Side-chain replacements in a minibinder for a YqcC-like protein

The starting design is a helical minibinder of 94 residues, set against a YqcC-like domain-containing protein from Litoribrevibacter. Every structure and binding outcome here is computed, and none has been tested by experiment.

The target sequence, possibly a single domain of the protein: MTNTTSQQYVQIKQLLIDLENELMSLAVWSETPPSPEAFLSQQPFAYDTMTLVEWIQYIFIPKMSELIEMEGPLPSRCGISPMAEEYFKQSGLDISRLMGLLASIDQELGGLAEN

The starting binder: SSSSDPNETPEERRRRVRREFDAYVSQVEIFIAFARADNPNLRESFDELEEIARSSREAVEEDPEADEELREEYAEKLRELEEKIRRVRREAFA

Co-folded model of the target and the binder:
């Protein structure tokens, strides 16, 4: 039995939709998936075979969406924010909204309402 | 090694390596949840997860840019996650 409430699933689902839309708005969305071999990476976030955005786009979002549809156990954190900050460090893009979305996802996944 | 800045201070290197090691831990934590929810492919998902966790621990243990204290700290975190994976796997197939 999971500890995740229906409200948490709804909230995380909306955050994933917003995340997808923000990546499109920043024009970093990839039109072509990585090669099948790229998905075999053993490195964190597959940094040796794909970009962080490709990892979010083709692994994280689809798999999280599957978990939400099944009402399955969600991870307790995703830890993407520090990687995103470093990845976009020299890009010149305004990533403040993206970072806010990633932080909100981590907050919801933590399940620890410190309110 | 993985250094990308020849002027990087030892403190900057340690922070960068810690960030990289945190990414290994975060990935394993995410994938434990993915494996637990993958009912039709549960055995294969756990096989892959165990390989990723072991490989991550070995990468941490072998990283030449980390000091021994940092390697030991994160190797222990990953060993604990490997034990968690084994427990979760036993519960899933019990």
């Amino acid at each position: 039995m999971t500890n995740t409430t229906s409200q948490q699933y709804v909230q995380i689902k909306q955050l994933l939709i917003d995340l997808e839309n923000e990546l499109m708005s920043l024009a970093v969305w990839s039109e072509t998936p990585p090669s099948p071999e790229a998905f075999l990476s053993q490195q964190p976030f597959a940094y040796d075979t794909m970009t962080l955005v490709e990892w979010i786009q083709y692994i994280f979002i689809p798999k999280m969406s599957e978990l939400i549809e099944m009402e399955g156990p969600l991870p307790s954190r995703c830890g993407i924010s520090p990687m995103a900050e470093e990845y976009f460090k020299q890009s010149g893009l305004d990533i403040s909204r993206l970072m806010g979305l990633l932080a909100s996802i981590d907050q919801e996944l933590g399940g620890l309402a410190e309110n | 090694s993985s250094s990308s800045d020849p002027n990087e201070t030892p403190e900057e290197r340690r922070r960068r390596v810690r960030r990289e090691f945190d990414a290994y831990v975060s990935q394993v934590e995410i994938f434990i949840a993915f494996a637990r929810a993958d009912n039709p492919n549960l055995r294969e998902s756990f096989d892959e997860l165990e390989e990723i966790a072991r490989s991550s621990r070995e990468a941490v243990e072998e990283d030449p840019e980390a000091d021994e204290e940092l390697r030991e700290e994160y190797a222990e975190k990953l060993r604990e996650l490997e034990e968690k994976i084994r427990r979760v796997r036993r519960e899933a197939f019990a």

The binder lays its first helix across the target. At one end, its Arg19 forms a salt bridge with target Glu86. Binder Ala23, Tyr24 and Gln27 meet the target loop bearing Pro44 and Phe45, while binder Ser26, Glu29, Ile30 and Ala33 follow another loop, from target Leu74 to Cys78. Farther along, binder Phe34 and Ala37 rest against the target helix carrying Lys63, Met64 and Leu67. From the second helix, binder Glu51 reaches target Gln42.

All replacements are in the binder. Each variant is built on and compared with the template, the best design up to that point.

1. How does predicted binding shift, if at all, with p.Ala23Tyr and p.Asp38Tyr together? It shifts sharply downward. In the template, Ala23 sits against target Pro44 and Phe45, and Asp38, in a loop, only grazes target Lys63. The variant cannot be placed reliably on the target. A tyrosine ring may be too large for the alanine's space, but the two replacements cannot be judged separately.

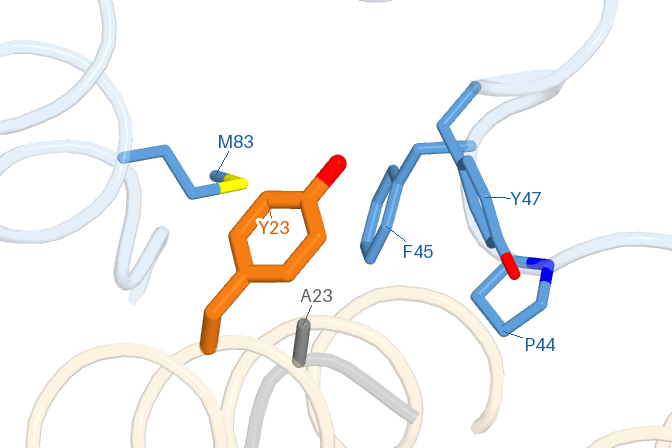
Close-up of p.Ala23Tyr near target Pro44, Phe45 and Met83, with the old side chain gray, the new one orange and target residues blue. Throughout, dashed lines are the polar contacts of just the one model drawn; some don't hold up in repeat predictions, and the text doesn't count them.

2. Up, down or flat: predicted binding after p.Phe34Val? Down, and by a lot. Phe34 lies against target Lys63, Met64 and Leu67, and with valine no dependable binding arrangement emerges. Valine is hydrophobic too, but it is short and less comfortable in a helix, so it probably cannot cover the surface that the ring does.

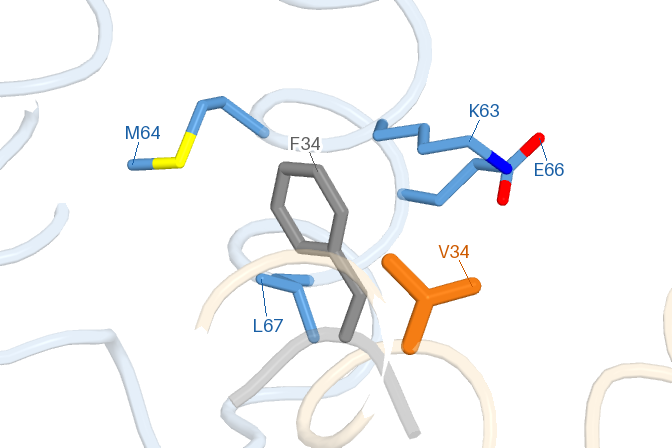
Position 34 in p.Phe34Val, beside target Lys63, Met64 and Leu67.

3. Do the predictions give a reason to prioritize p.Glu29Lys? No particular reason; binding is about unchanged. Glu29 forms a salt bridge with target Arg77, whereas lysine only brushes target Pro75, Ser76 and Arg77. Elsewhere, binder Ser55 gains a hydrogen bond to target Gln42. Either the salt bridge contributes little in this template or the new bond offsets its loss.

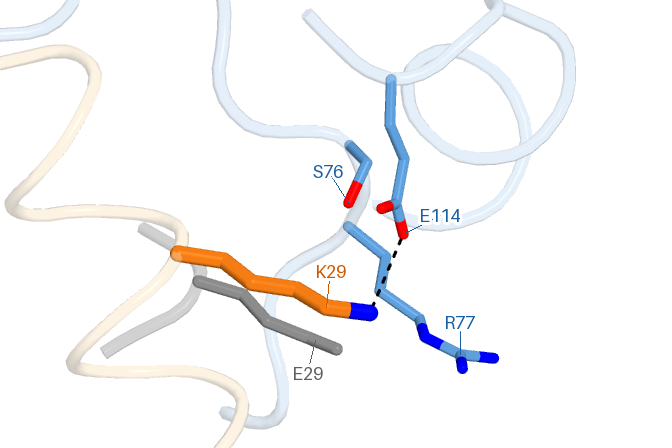
The p.Glu29Lys replacement with target Ser76, Arg77 and Glu114.

4. Is the variant with p.Glu29Met and p.Ser55Arg expected to outperform the template? No, they perform alike. Methionine gives up the salt bridge but lies along target Arg77. Binder Ser55 hardly reaches target Gln42, while the longer arginine leans on it and forms a hydrogen bond. Binder Arg19 also picks up target Pro82. These gains may simply balance the lost charge pair, and the template stays.

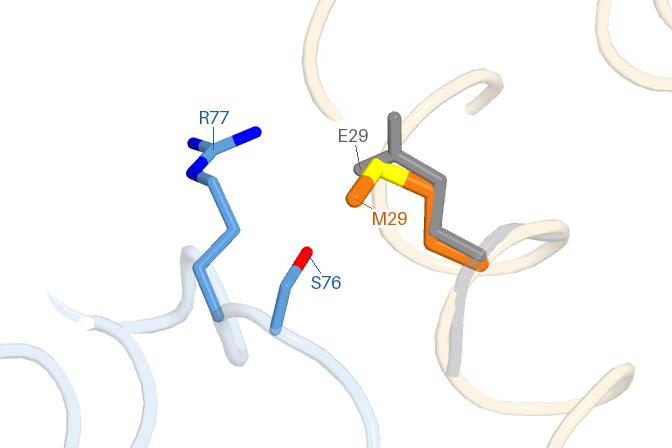
Target Ser76 and Arg77 next to p.Glu29Met.

5. For modelled binding, is p.Ala37Arg an upgrade or a downgrade? A large downgrade. Ala37 rests on target Leu67, and the arginine variant finds no convincing fit. A long, charged side chain is probably hard to accommodate where a methyl group meets a hydrophobic surface.

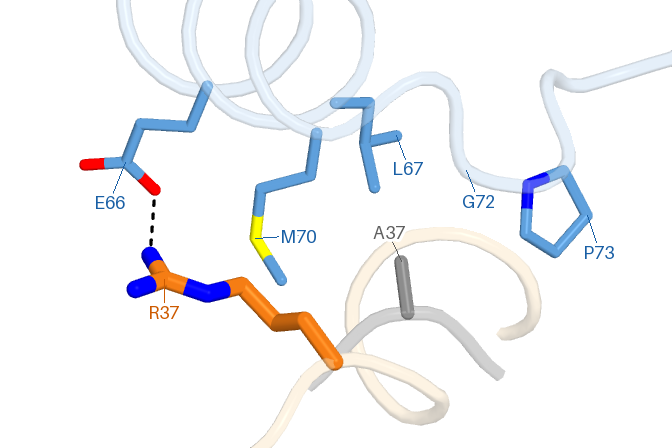
The site of p.Ala37Arg, with target Glu66, Leu67, Met70 and Pro73.

6. Is p.Tyr24His likely to hurt the predicted interaction? No, it stays about the same. Histidine lies against target Pro44 just as tyrosine does, and binder Ala23 gains contact with target Met83. The proline contact apparently does not require tyrosine in particular. With no clear gain, the replacement is not kept.

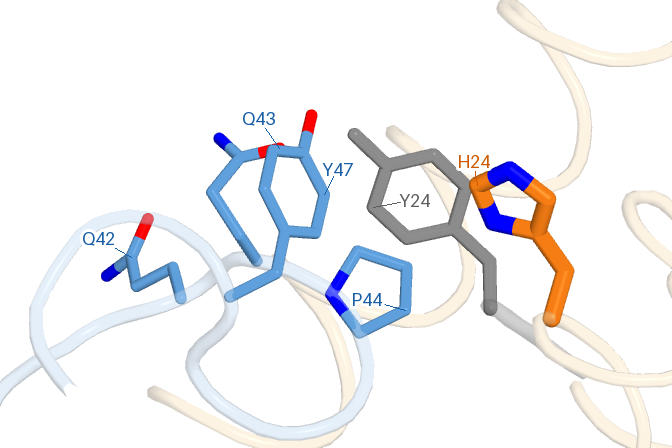
The p.Tyr24His replacement beside target Gln42, Gln43, Pro44 and Tyr47.

7. Which way does computed binding move with p.Ala23Ile and p.Gln27Val? It moves far downward. Both original residues touch target Pro44, and Gln27 also forms a hydrogen bond to the backbone of target Phe45. The variant's position on the target is too uncertain to read. Valine's side chain cannot make that bond, and isoleucine may crowd the space around position 23, so either or both could be responsible.

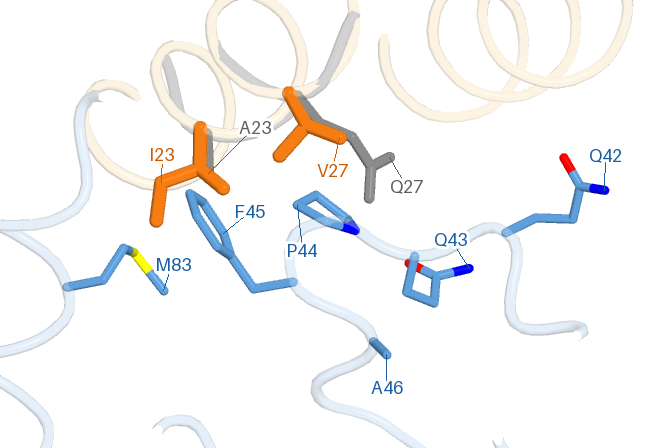
The p.Ala23Ile and p.Gln27Val variant laid onto the template's pose, near target Pro44, Phe45 and Met83.

8. After p.Phe34Glu, is predicted binding up, down or flat? Steeply down. The ring's contacts with target Lys63, Met64 and Leu67 give way to a complex that cannot be modelled with confidence. Glutamate could in principle pair with the lysine, but it also brings charge to a largely nonpolar patch. Together with the valine result, this suggests that the site needs a large hydrophobic side chain.

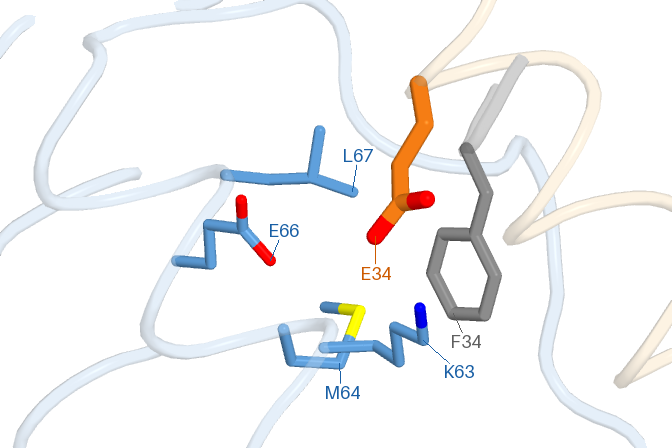
Position 34 in p.Phe34Glu, with target Lys63, Met64, Glu66 and Leu67.

9. Should p.Gln27Asn be a priority when choosing binders to make? Not especially; predicted binding holds level. Asparagine keeps both the contact with target Pro44 and the hydrogen bond to the backbone of target Phe45, and binder Ile30 now touches target Trp55. The shorter amide seems able to do the same job here. The starting design remains the template.

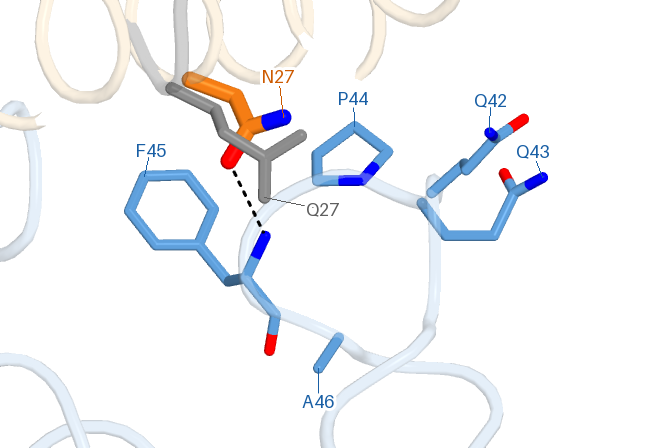
The p.Gln27Asn replacement by the target loop from Gln42 to Ala46.

10. Does the variant with p.Ile30Leu and p.Ser56Tyr outperform the template in predicted binding? Yes, by a wide margin. Leucine keeps isoleucine's contacts with target Pro75 and Cys78 and adds target Trp55. Ser56 has no consistent partner, whereas tyrosine reaches from the second helix to lie against target Gln42 and Pro44, with a hydrogen bond to the Gln42 backbone. Binder Arg19 also gains target Pro82. Leucine's different branching may fit the hydrophobic site better, and tyrosine widens the interface, but their shares of the gain are unknown. This variant becomes the template.

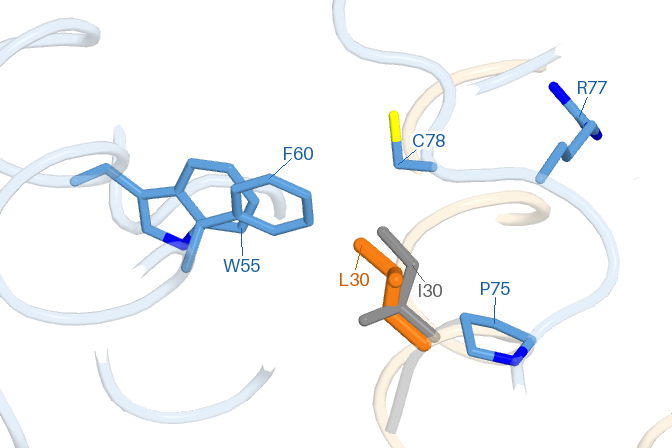
The p.Ile30Leu replacement among target Trp55, Phe60, Pro75 and Cys78.

11. Is p.Phe34Trp a predicted upgrade or downgrade? An upgrade. In this template, Phe34 touches target Lys63 and Met64, while tryptophan meets target Ile59, Phe60, Lys63 and Leu67. Binder Gln27 loses some packing against target Phe45, but the larger ring system probably more than repays this by covering more hydrophobic surface. That agrees with the valine and glutamate results, and Trp34 joins the template.

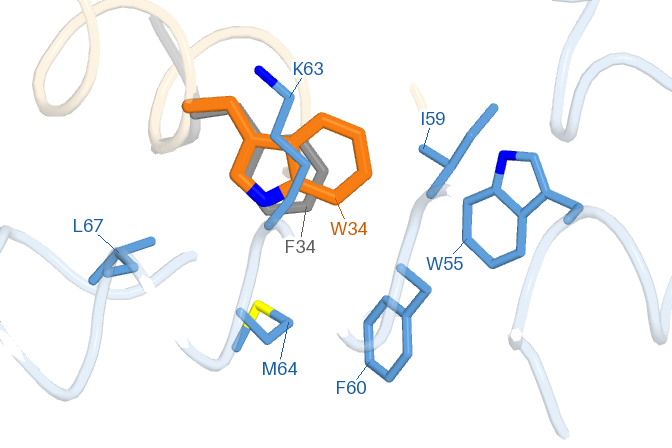
The p.Phe34Trp replacement with target Ile59, Phe60, Lys63, Met64 and Leu67.

12. Is p.Gln27Asn likely to hurt the modelled interaction in the present template? Yes, it likely does. Asparagine retains the contact with target Pro44 and the backbone hydrogen bond to target Phe45, and even adds packing against Phe45. Farther away, however, binder Asp38 loses a salt bridge with target Lys63. The local contacts do not explain the decline; perhaps the shorter side chain slightly changes how the helix sits. A replacement that is neutral in one template can be costly in another, and Gln27 stays.

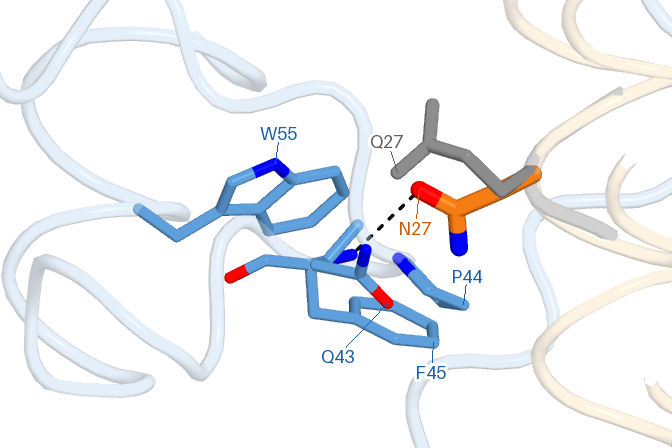
Target Gln43, Pro44, Phe45 and Trp55 around p.Gln27Asn.

13. How does predicted binding respond to p.Ala33Gly? It drops heavily. Ala33 sits against target Pro75, while glycine only skims target Pro73 and Pro75, and binder Arg36 loses its hold on Pro73. New contacts from binder Ala23 to target Met83, and from binder Tyr56 to target Gln42 and Gln43, do not compensate. Removing the methyl group probably leaves a gap, and glycine may also loosen the helix.

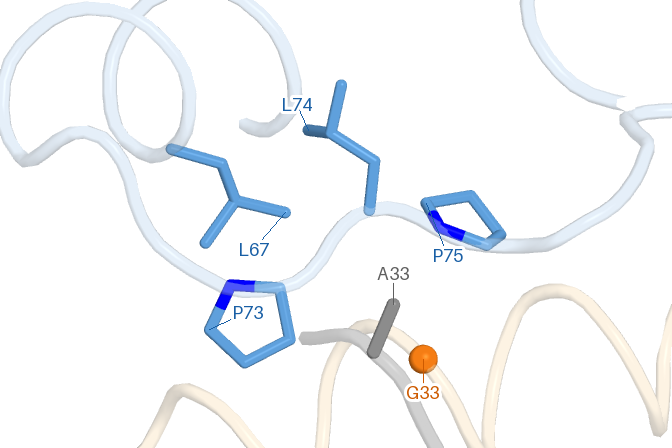
The site of p.Ala33Gly, with target Leu67, Pro73, Leu74 and Pro75.

14. Up, down or flat: computed binding with p.Tyr24Arg? Up. Arginine lies against target Pro44, as tyrosine does, so the contacts do not account for the improvement. The nonpolar stem of arginine can plausibly stand in for a ring against proline, which fits the earlier tolerance of histidine. Arg24 is carried into the template.

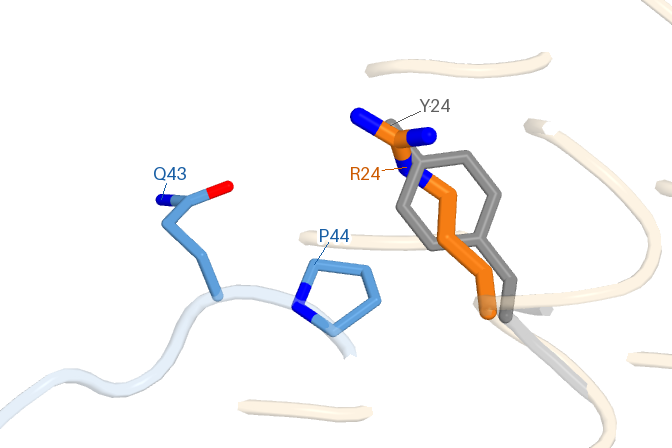
The p.Tyr24Arg replacement beside target Gln43 and Pro44.

15. On predicted binding, does the pair p.Phe31Leu and p.Lys77Glu deserve priority? No particular reason; it is essentially unchanged. Neither phenylalanine nor leucine at position 31 stays in touch with the target. Binder Lys77, in the third helix, also lacks a partner, but glutamate there forms a salt bridge with the target's Arg77. Meanwhile, binder Ser26 loses its hydrogen bond to that arginine, and binder Leu30 gains target Phe45. The arginine may merely be trading partners, and neither replacement is kept.

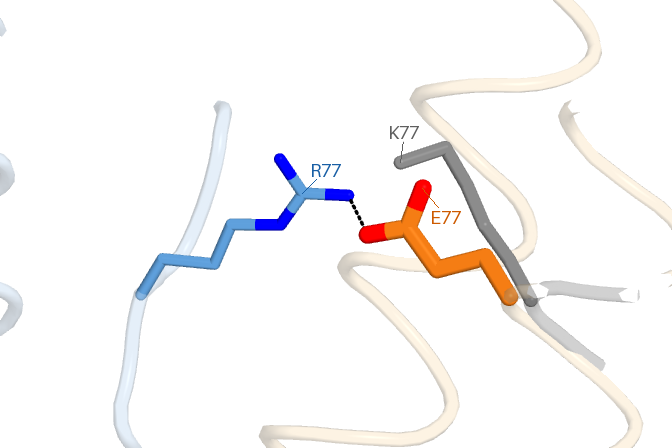
The binder's p.Lys77Glu replacement with the target's Arg77.

16. Is the p.Glu29Gln variant predicted to outperform the template? No, it underperforms badly. Here Glu29 forms a hydrogen bond to target Ser76, and with glutamine no trustworthy complex is obtained. Glutamine can also form hydrogen bonds, and the starting design tolerates both lysine and, alongside p.Ser55Arg, methionine at this position. The contacts therefore leave the loss unexplained, and any need for glutamate may be particular to this template.

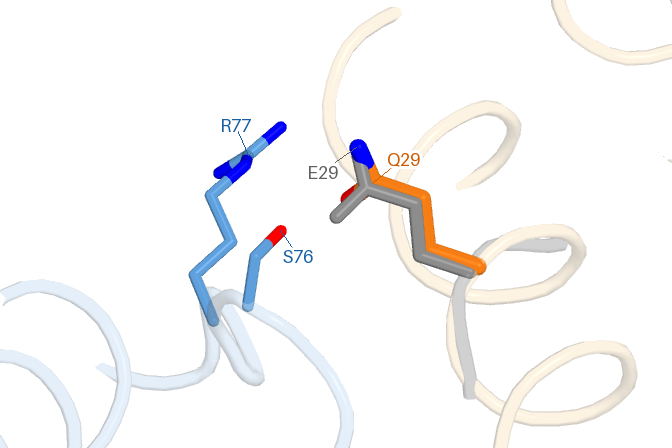
The p.Glu29Gln variant laid onto the template's pose, next to target Ser76 and Arg77.

The best design overall is variant 14, which carries p.Tyr24Arg, p.Ile30Leu, p.Phe34Trp and p.Ser56Tyr. Its predicted binding is far better than that of the starting design, and its interface is modelled with confidence.

Its sequence: SSSSDPNETPEERRRRVRREFDARVSQVELFIAWARADNPNLRESFDELEEIARSYREAVEEDPEADEELREEYAEKLRELEEKIRRVRREAFA

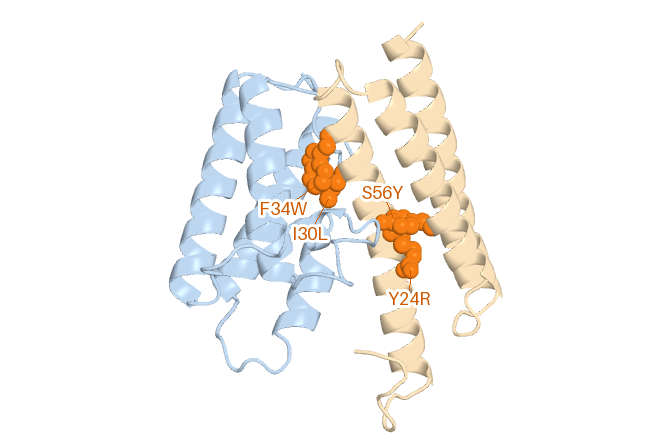
The whole final complex, with the target pale blue, the binder pale orange and side chains that differ from the start as orange spheres.

The predictions favor a binder whose first helix brings large hydrophobic side chains to the middle of the site: tryptophan at position 34 against target Ile59, Phe60 and Lys63, and leucine at 30 against target Trp55, Pro75 and Cys78. The leucine is supported only jointly with tyrosine at 56, which joins binder Glu48 and Ile52 in engaging target Gln42 from the second helix. Around these, the predictions favor alanine at 33 against target Pro75 and at 37 against target Met70. Alanine at 23, against target Phe45, is also the safer choice, although larger residues there appear only in paired replacements.

Among polar side chains, the predictions favor glutamine at 27 for the backbone of target Phe45, arginine at 24 beside target Pro44, and glutamate at 29 for target Ser76. The best model also pairs binder Arg19 with target Glu86, and binder Asp22 and Ser26 with target Arg77, though none of these binder positions is varied. The changes to avoid are a small or charged residue at 34, glycine at 33, arginine at 37 and, once the interface has been refined, asparagine at 27 or glutamine at 29.